Designing a minibinder against NADH dehydrogenase assembly factor 3

This site mixes exposed backbone, which needs hydrogen-bond partners, with a hydrophobic helical face bordered by charges. A binder has to satisfy the first and cover the second using a single small fold. The target is NADH dehydrogenase [ubiquinone] 1 alpha subcomplex assembly factor 3 from Pseudomonadota, possibly one domain of it. All structures and outcomes here are computed, and no affinity has been measured.

Target sequence: MELTQEINSDRPMIQSYDASGVTVSGRLFAESFILMPHDTYPQIWAIEKFQDISTDVLDALFCTPWEALLLGTGSEHHLPGPDLLKLMARRNRTIDFMPSRSACATFNLLSMDRREVATAVILPLGH

Starting binder, 79 residues: QRAAAALRDYEGFARFVDKDGDALYAEAEVRGGALTFRFRPARGSRLPDDDEEVQRQARRLMREILKENAPDLYEALLQ

A model of the two together, with the target as the first chain:
């Protein structure tokens, strides 16, 4: 048995993160981003902290194509408040909220298992 | 040991495969100057994550990835 690194994919990979940002497909991103299931590179997301997530912001995420969306809340875990919960209930869909480190790791796992997963990650991570 | 504790925090990710297409998800974490590797079989993979040879090869590959992507951490922690 011999292992090699799988580097050929029609799906993006989050390769690393630290205090400078997140590396996706060989490029460093230091600002919040959205990464779709089949995009090579993320799109910049004009969100700096969890408190910037309004119902309009969340509703725009529902208008993008995915089966599962992981929202990285930054360095700390934040839960959606009542207005966001009501929006998800009205849409009969959920977005999974977790710390941004967890979102990156979970995205990689689900994407590598060929799931239609997107992630919207708040940066900076801190630390 | 003190110098290692001053190292930046870091998380790295990779996917490794054998010739049969069985995959292993790999993580490297540097926190408080300590390096940890974690390995997890991908869904449906037959690769045992507790096998000594699998772990030896996965650690070798993670070291190579750290050397390329985080050479400062590689030099401080792995040589």
């Amino acid at each position: 048995m011999e292992l090699t690194q799988e580097i050929n994919s029609d799906r993006p990979m989050i390769q690393s993160y630290d205090a400078s940002g997140v590396t996706v497909s060989g490029r460093l991103f230091a600002e919040s981003f959205i990464l779709m299931p089949h995009d090579t590179y993320p799109q910049i997301w004009a969100i700096e902290k969890f408190q910037d997530i309004s119902t309009d912001v969340l509703d725009a995420l529902f208008c993008t194509p995915w089966e599962a969306l992981l929202l990285g809340t930054g360095s700390e875990h934040h839960l959606p408040g009542p207005d966001l919960l009501k929006l998800m209930a009205r849409r009969n869909r959920t977005i999974d909220f977790m710390p941004s480190r967890s979102a990156c790791a979970t995205f990689n796992l689900l994407s590598m298992d060929r799931r239609e997963v997107a992630t919207a990650v708040i940066l900076p991570l801190g630390h | 040991q003190r110098a290692a504790a001053a190292l930046r925090d870091y998380e790295g990710f990779a996917r490794f495969v054998d010739k049969d297409g069985d995959a292993l998800y790999a993580e490297a974490e540097v926190r408080g100057g300590a390096l940890t590797f974690r390995f997890r079989p991908a869904r449906g993979s037959r690769l045992p994550d507790d096998d000594e040879e699998v772990q030896r090869q996965a650690r070798r590959l993670m070291r190579e990835i750290l050397k390329e992507n985080a050479p400062d951490l590689y030099e401080a922690l792995l040589q």

In the starting model, the binder's first strand forms backbone hydrogen bonds with target Thr4, Glu6, Gln15 and Tyr17. Its second and third strands face the target helix around Leu109, while its first helix lies against the target's N-terminus. Every substitution is in the binder, and each variant is made from, and compared with, the best design so far.

1. Modeling suggests that, upon F16K/R31M/Q57N, the binder loses much of its affinity, with no reliable pose remaining. Binder Phe16, in the first strand, had packed on target Leu3, Thr4 and Gln5, and helical Gln57 had hydrogen-bonded to the backbone of target Met1 and Leu3. Lysine replaces a ring with a charge, and asparagine has less reach. Removing second-strand Arg31 might ease repulsion from target Arg101, but the three effects cannot be separated.

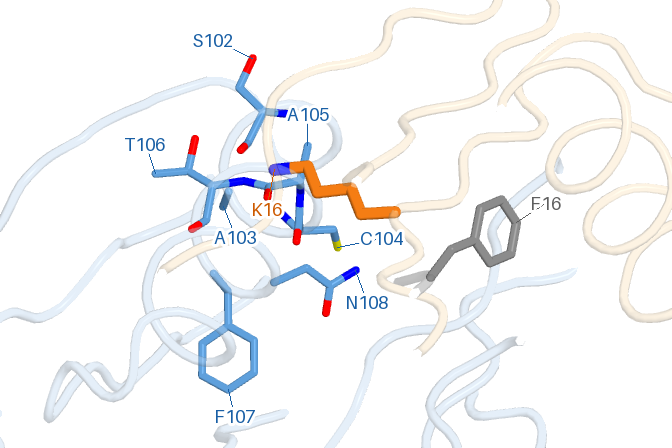
F16K overlaid on the earlier pose, with target Ser102 through Asn108 drawn; the old side chain is gray, the new one orange and the target's residues blue. Each close-up shows one of several predicted models, with close polar atoms joined by dashes; the text follows the consensus of the predictions, so the two can differ.

2. Variant L77F -> large predicted affinity loss. Binder Leu77, in the second helix, has no lasting contact with the target, so contacts do not explain why the variant cannot be placed confidently. A bulkier ring may disturb the binder's own packing.

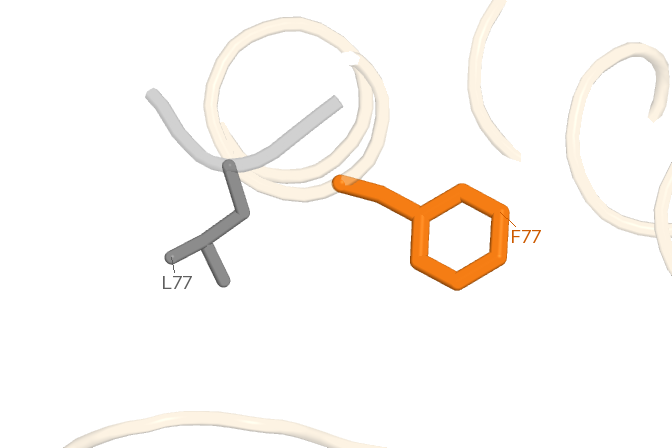
L77F overlaid on the earlier pose, with no target residue near enough to draw.

3. The predicted outcome of Y25L is a loss of binding. From the second strand, binder Tyr25 covers target Asn108, Leu109 and Met112, whereas leucine reaches only Met112. Binder Phe13 picks up target Met13 and Asn108 and leaves Ser16. The smaller side chain probably covers too little of the helical face.

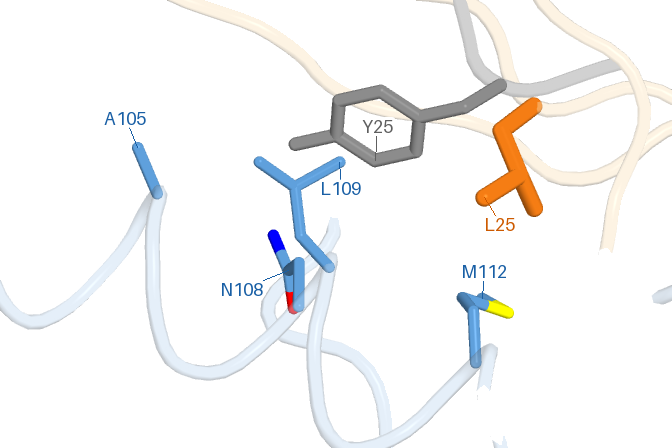
Y25L beside target Ala105, Asn108, Leu109 and Met112.

4. A14G is likely a large setback for affinity. Binder Ala14 only grazes target Gln5 and Met13, yet the glycine variant has no dependable pose. Added flexibility in the first strand could be responsible in this sequence; those faint contacts explain little.

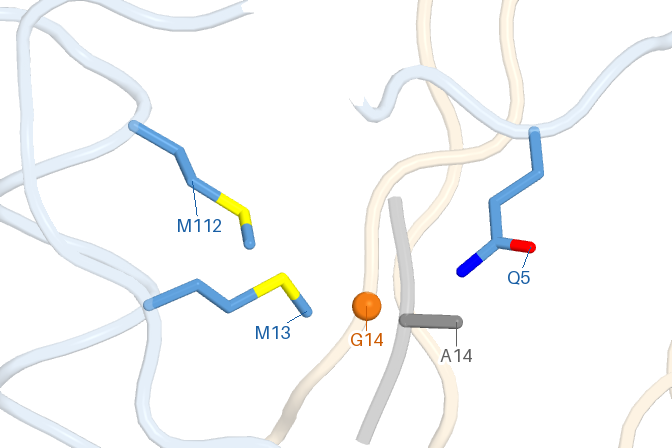
A14G overlaid on the earlier pose near target Gln5, Met13 and Met112.

5. Modeling suggests that, upon G12P, affinity falls sharply and the pose becomes uncertain. Binder Gly12 only brushes target Gln15 and Ser16, but it lies between Glu11 and Phe13, which both pair with the target backbone. Proline lacks an amide hydrogen and restricts the chain, so it plausibly distorts this pairing.

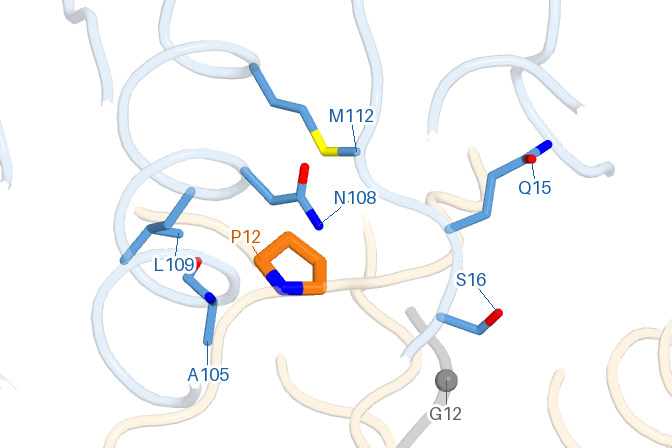
G12P overlaid on the earlier pose, with target Gln15, Ser16, Asn108 and Met112 among the residues drawn.

6. Variant Y10D/F16W/V54D -> large predicted affinity loss. No convincing complex emerges. In the binder's first strand, Tyr10 had rested on target Ser16 and Phe16 on target Leu3 through Gln5, while helical Val54 had met target Met1. Aspartates are costly to bury and tryptophan may crowd its site, but no single substitution can be blamed.

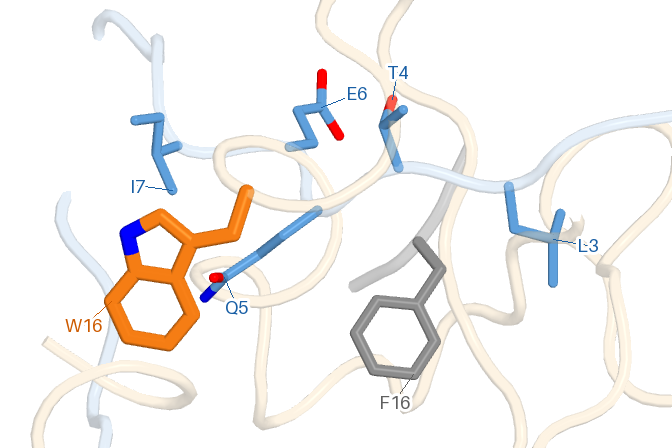
F16W overlaid on the earlier pose beside target Leu3 through Ile7.

7. The predicted outcome of K19R/R40Y/N69L is a gain in binding. On the binder's third strand, Tyr40 packs on target Leu109 as arginine did, offering an uncharged ring to a hydrophobic partner. Helical Leu69 lightly touches target Gln15, Ser16 and Thr23, where asparagine had no regular contact. Loop residue 19 skims target Glu2 both before and after. Better hydrophobic matching may help, though the credit belongs to the set. All three are carried forward.

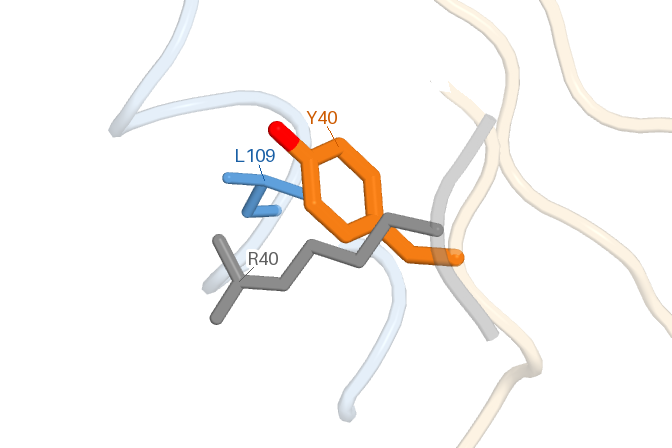
R40Y beside target Leu109.

8. F16L/D18E/L47R is likely a large setback for affinity, and the model finds no trustworthy pose. Binder Phe16 gives up its ring against target Leu3 through Gln5, and binder Asp18, at the fringe of target Met1 through Leu3, grows longer. Loop residue Leu47 becomes charged where it had packed on target Met1 and Leu3. Poorer nonpolar cover is a possible cause, but the substitutions are confounded.

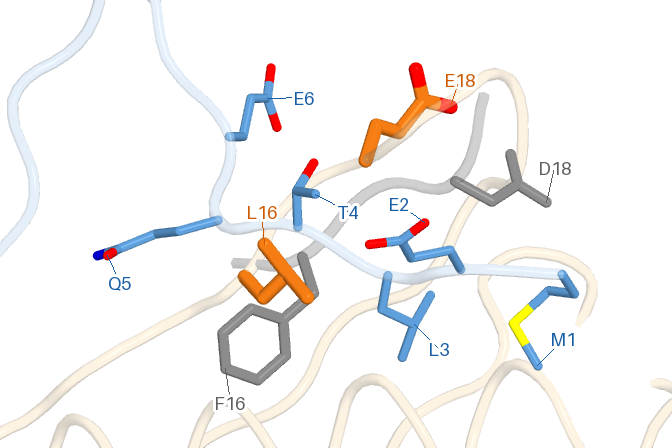
F16L and D18E overlaid on the earlier pose along target Met1 through Glu6.

9. Modeling suggests that, upon A14G in the present background, the binder retains its affinity. Alanine and glycine both just graze target Met13. Binder Tyr25 gains a hydrogen bond to target Asn108 and binder Leu69 packs on target Thr23, while binder Leu47 leaves target Met1. The contrast with variant 4 suggests that tolerance of glycine depends on the rest of the sequence. Ala14 stays.

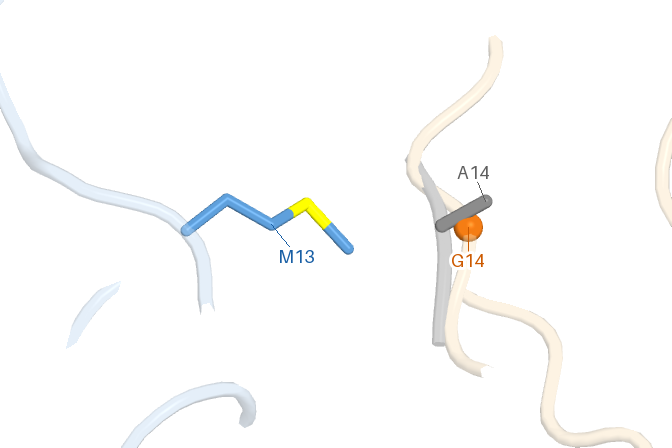
A14G beside target Met13.

10. Variant R43N -> large predicted affinity loss. Arg43, in a binder loop, had lain against target Asp113, and its replacement leaves the pose unresolved. Asparagine is shorter and neutral, so it probably supplies neither the reach nor the charge that suits this acidic residue.

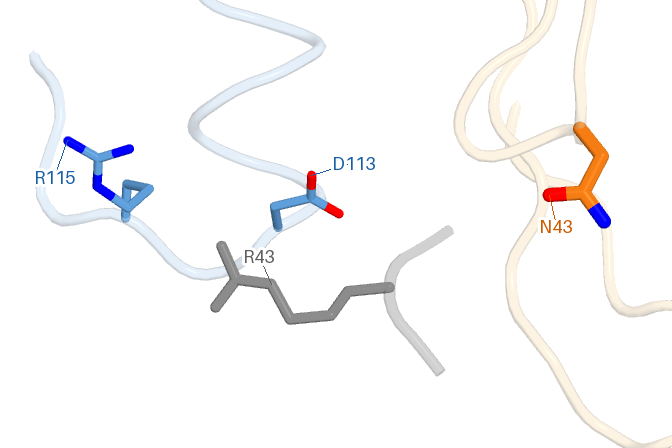
R43N overlaid on the earlier pose near target Asp113 and Arg115.

11. The predicted outcome of Y25R is a severe loss of binding, with no settled pose. Binder Tyr25 had packed on target Leu109 and Met112 and hydrogen-bonded to the Met112 backbone. Arginine is long enough, but brings a flexible, charged chain to a nonpolar patch. Together with Y25L, this suggests a preference for a broad, uncharged ring.

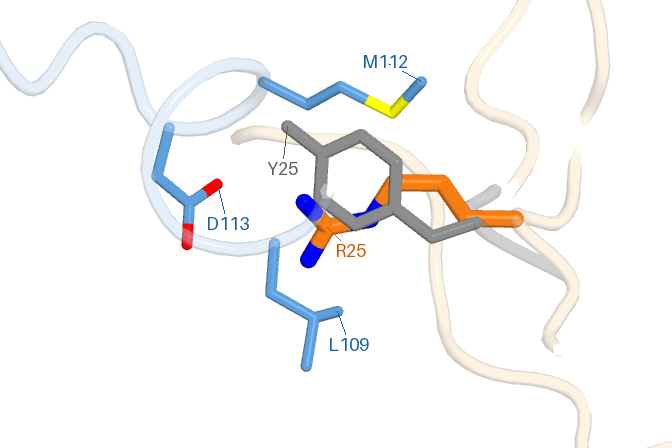
Y25R overlaid on the earlier pose near target Leu109, Met112 and Asp113.

12. E27A is likely an improvement in affinity. Neither side chain at this second-strand position holds a contact with the target, so the effect appears indirect. Binder Phe13 moves from target Ala105 to Met13 and Met112, binder Arg15 gains target Met13, and binder Leu47 leaves target Met1 and Leu3. Removing a carboxylate near the hydrophobic helical face may let the sheet settle more favorably. E27A is carried forward.

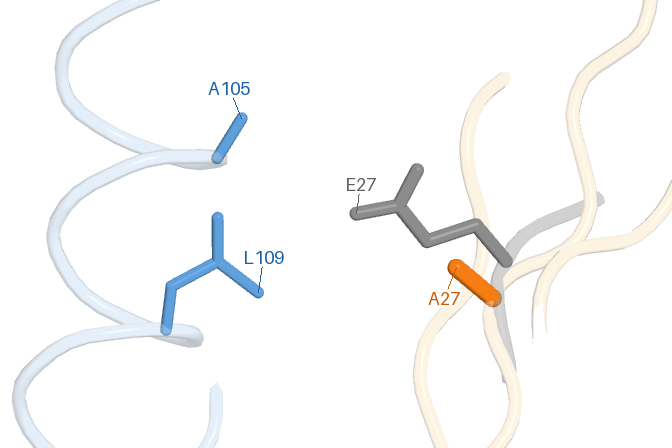
E27A with target Ala105 and Leu109.

13. Modeling suggests that, upon A23L, the binder loses much of its affinity. Binder Ala23, in the second strand, has no persistent target contact, and the variant yields no reliable complex to inspect. Crowding by the larger side chain is conceivable, but the contacts offer no explanation.

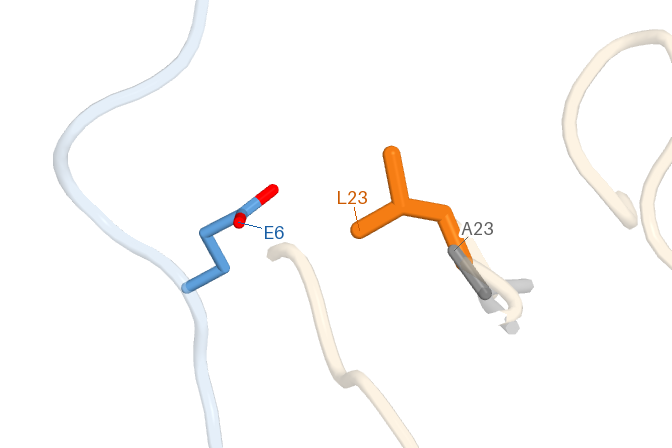
A23L overlaid on the earlier pose near target Glu6.

14. Variant D9K -> large predicted affinity loss. Binder Asp9, in the loop before the first strand, had packed on target His127. With lysine, the pose is uncertain. Reversing the charge may spoil that contact or reshape the loop that holds binder Arg8 against target Asp18.

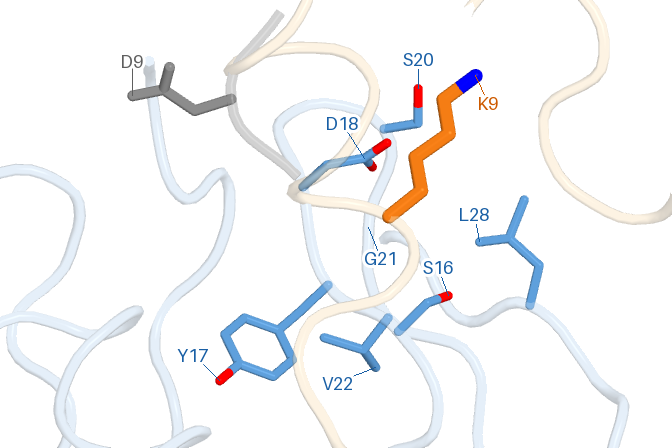
D9K overlaid on the earlier pose, with target Ser16, Tyr17, Asp18 and Ser20 among the residues drawn.

15. The predicted outcome of E11D is a severe loss of binding, without a credible pose. Binder Glu11 had paired with the backbone of target Tyr17 and packed against that residue. Aspartate keeps the charge but is shorter and less inclined to form strands, so both packing and pairing may suffer.

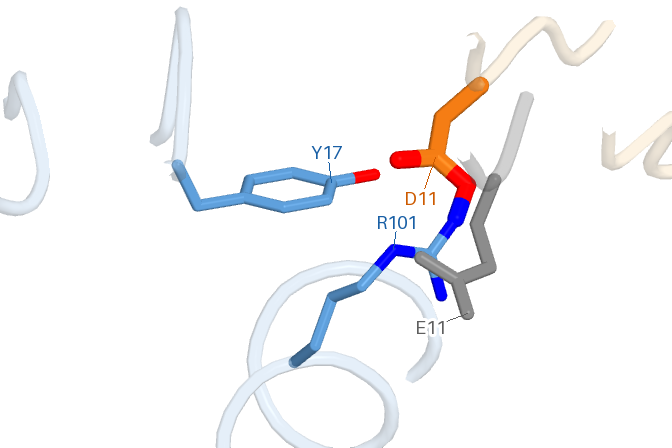
E11D with target Tyr17 and Arg101.

16. I65V is likely a setback for affinity. In the binder's first helix, Ile65 packs on target Gln5, which valine hardly reaches. Binder Leu47 and Leu61 gain contacts with target Leu3 and Thr4, respectively. However, binder Arg8 and Arg15 lose packing on target Asp18 and Met13, and the salt bridge from binder Arg43 to target Asp113 disappears. The extra carbon of isoleucine seems to help seat the interface.

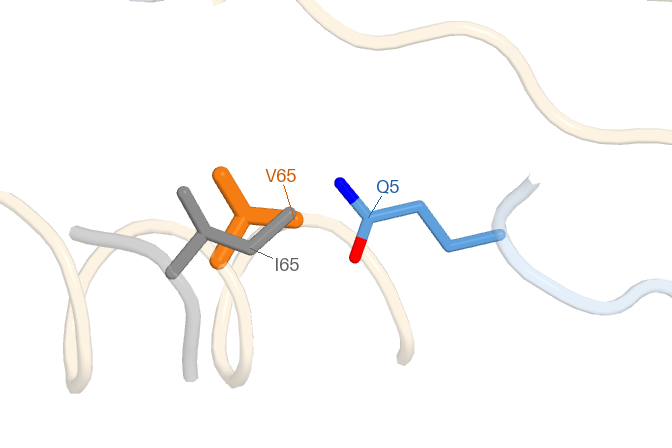
I65V beside target Gln5.

17. Modeling suggests that, upon R8K/Y10R/Y25F, affinity drops steeply and no pose is dependable. Binder Arg8 had formed a salt bridge with target Asp18, binder Tyr10 had packed on target Ser16 and Asp18, and binder Tyr25 had covered target Met13 and Met112. The variant changes the bridge's geometry, replaces one ring with a charge and strips the hydroxyl from the other. Whether Y25F alone would be tolerated remains open.

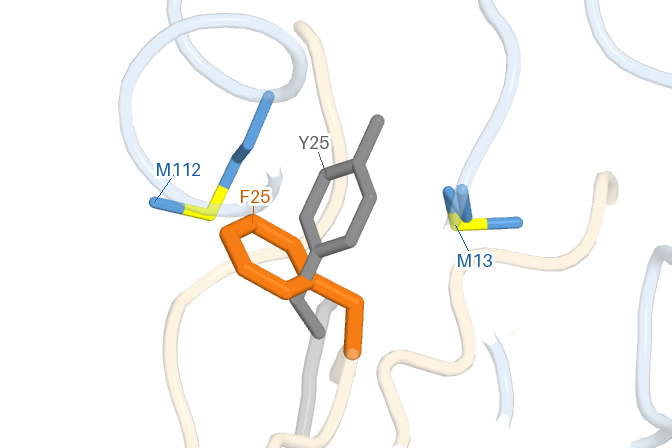
Y25F overlaid on the earlier pose beside target Met13 and Met112.

The best design overall is variant 12, carrying K19R/E27A/R40Y/N69L. It is predicted to bind far better than the starting design, and its interface is modeled with confidence.

Final binder: QRAAAALRDYEGFARFVDRDGDALYAAAEVRGGALTFRFYPARGSRLPDDDEEVQRQARRLMREILKELAPDLYEALLQ

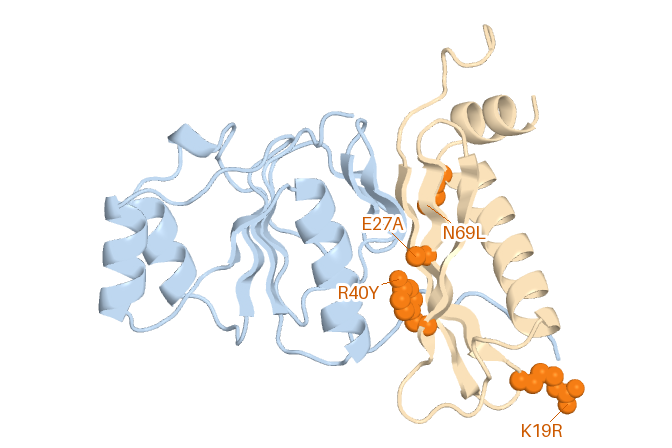
The whole final complex, with the target pale blue, the binder pale orange and side chains that differ from the start as orange spheres.

The predictions favor an intact first strand, with binder Glu11, Phe13, Arg15 and Val17 pairing with the backbone of target Tyr17, Gln15, Glu6 and Thr4, respectively. They also favor aromatic cover for the hydrophobic patch formed by target Met13, Leu109 and Met112, supplied by binder Phe13, Tyr25 and Tyr40, with small, neutral Ala27 nearby. Of these rings, only Tyr25 is tested alone.

The target's N-terminal segment is modeled against mostly nonpolar binder side chains: Phe16, Leu24, Val54, Leu61 and Ile65, with Gln57 bonding to its backbone. Every variant replacing Phe16 fares badly, though always alongside other substitutions. Around the edges, binder Arg8, Arg15 and Arg43 form salt bridges with target Asp18, Glu6 and Asp113.

The predictions argue against proline at binder position 12, shorter side chains at 11, 25, 43 and 65, and positive charge at 9 or 25. They also disfavor added bulk at 23 and 77, even though neither position makes a steady contact with the target.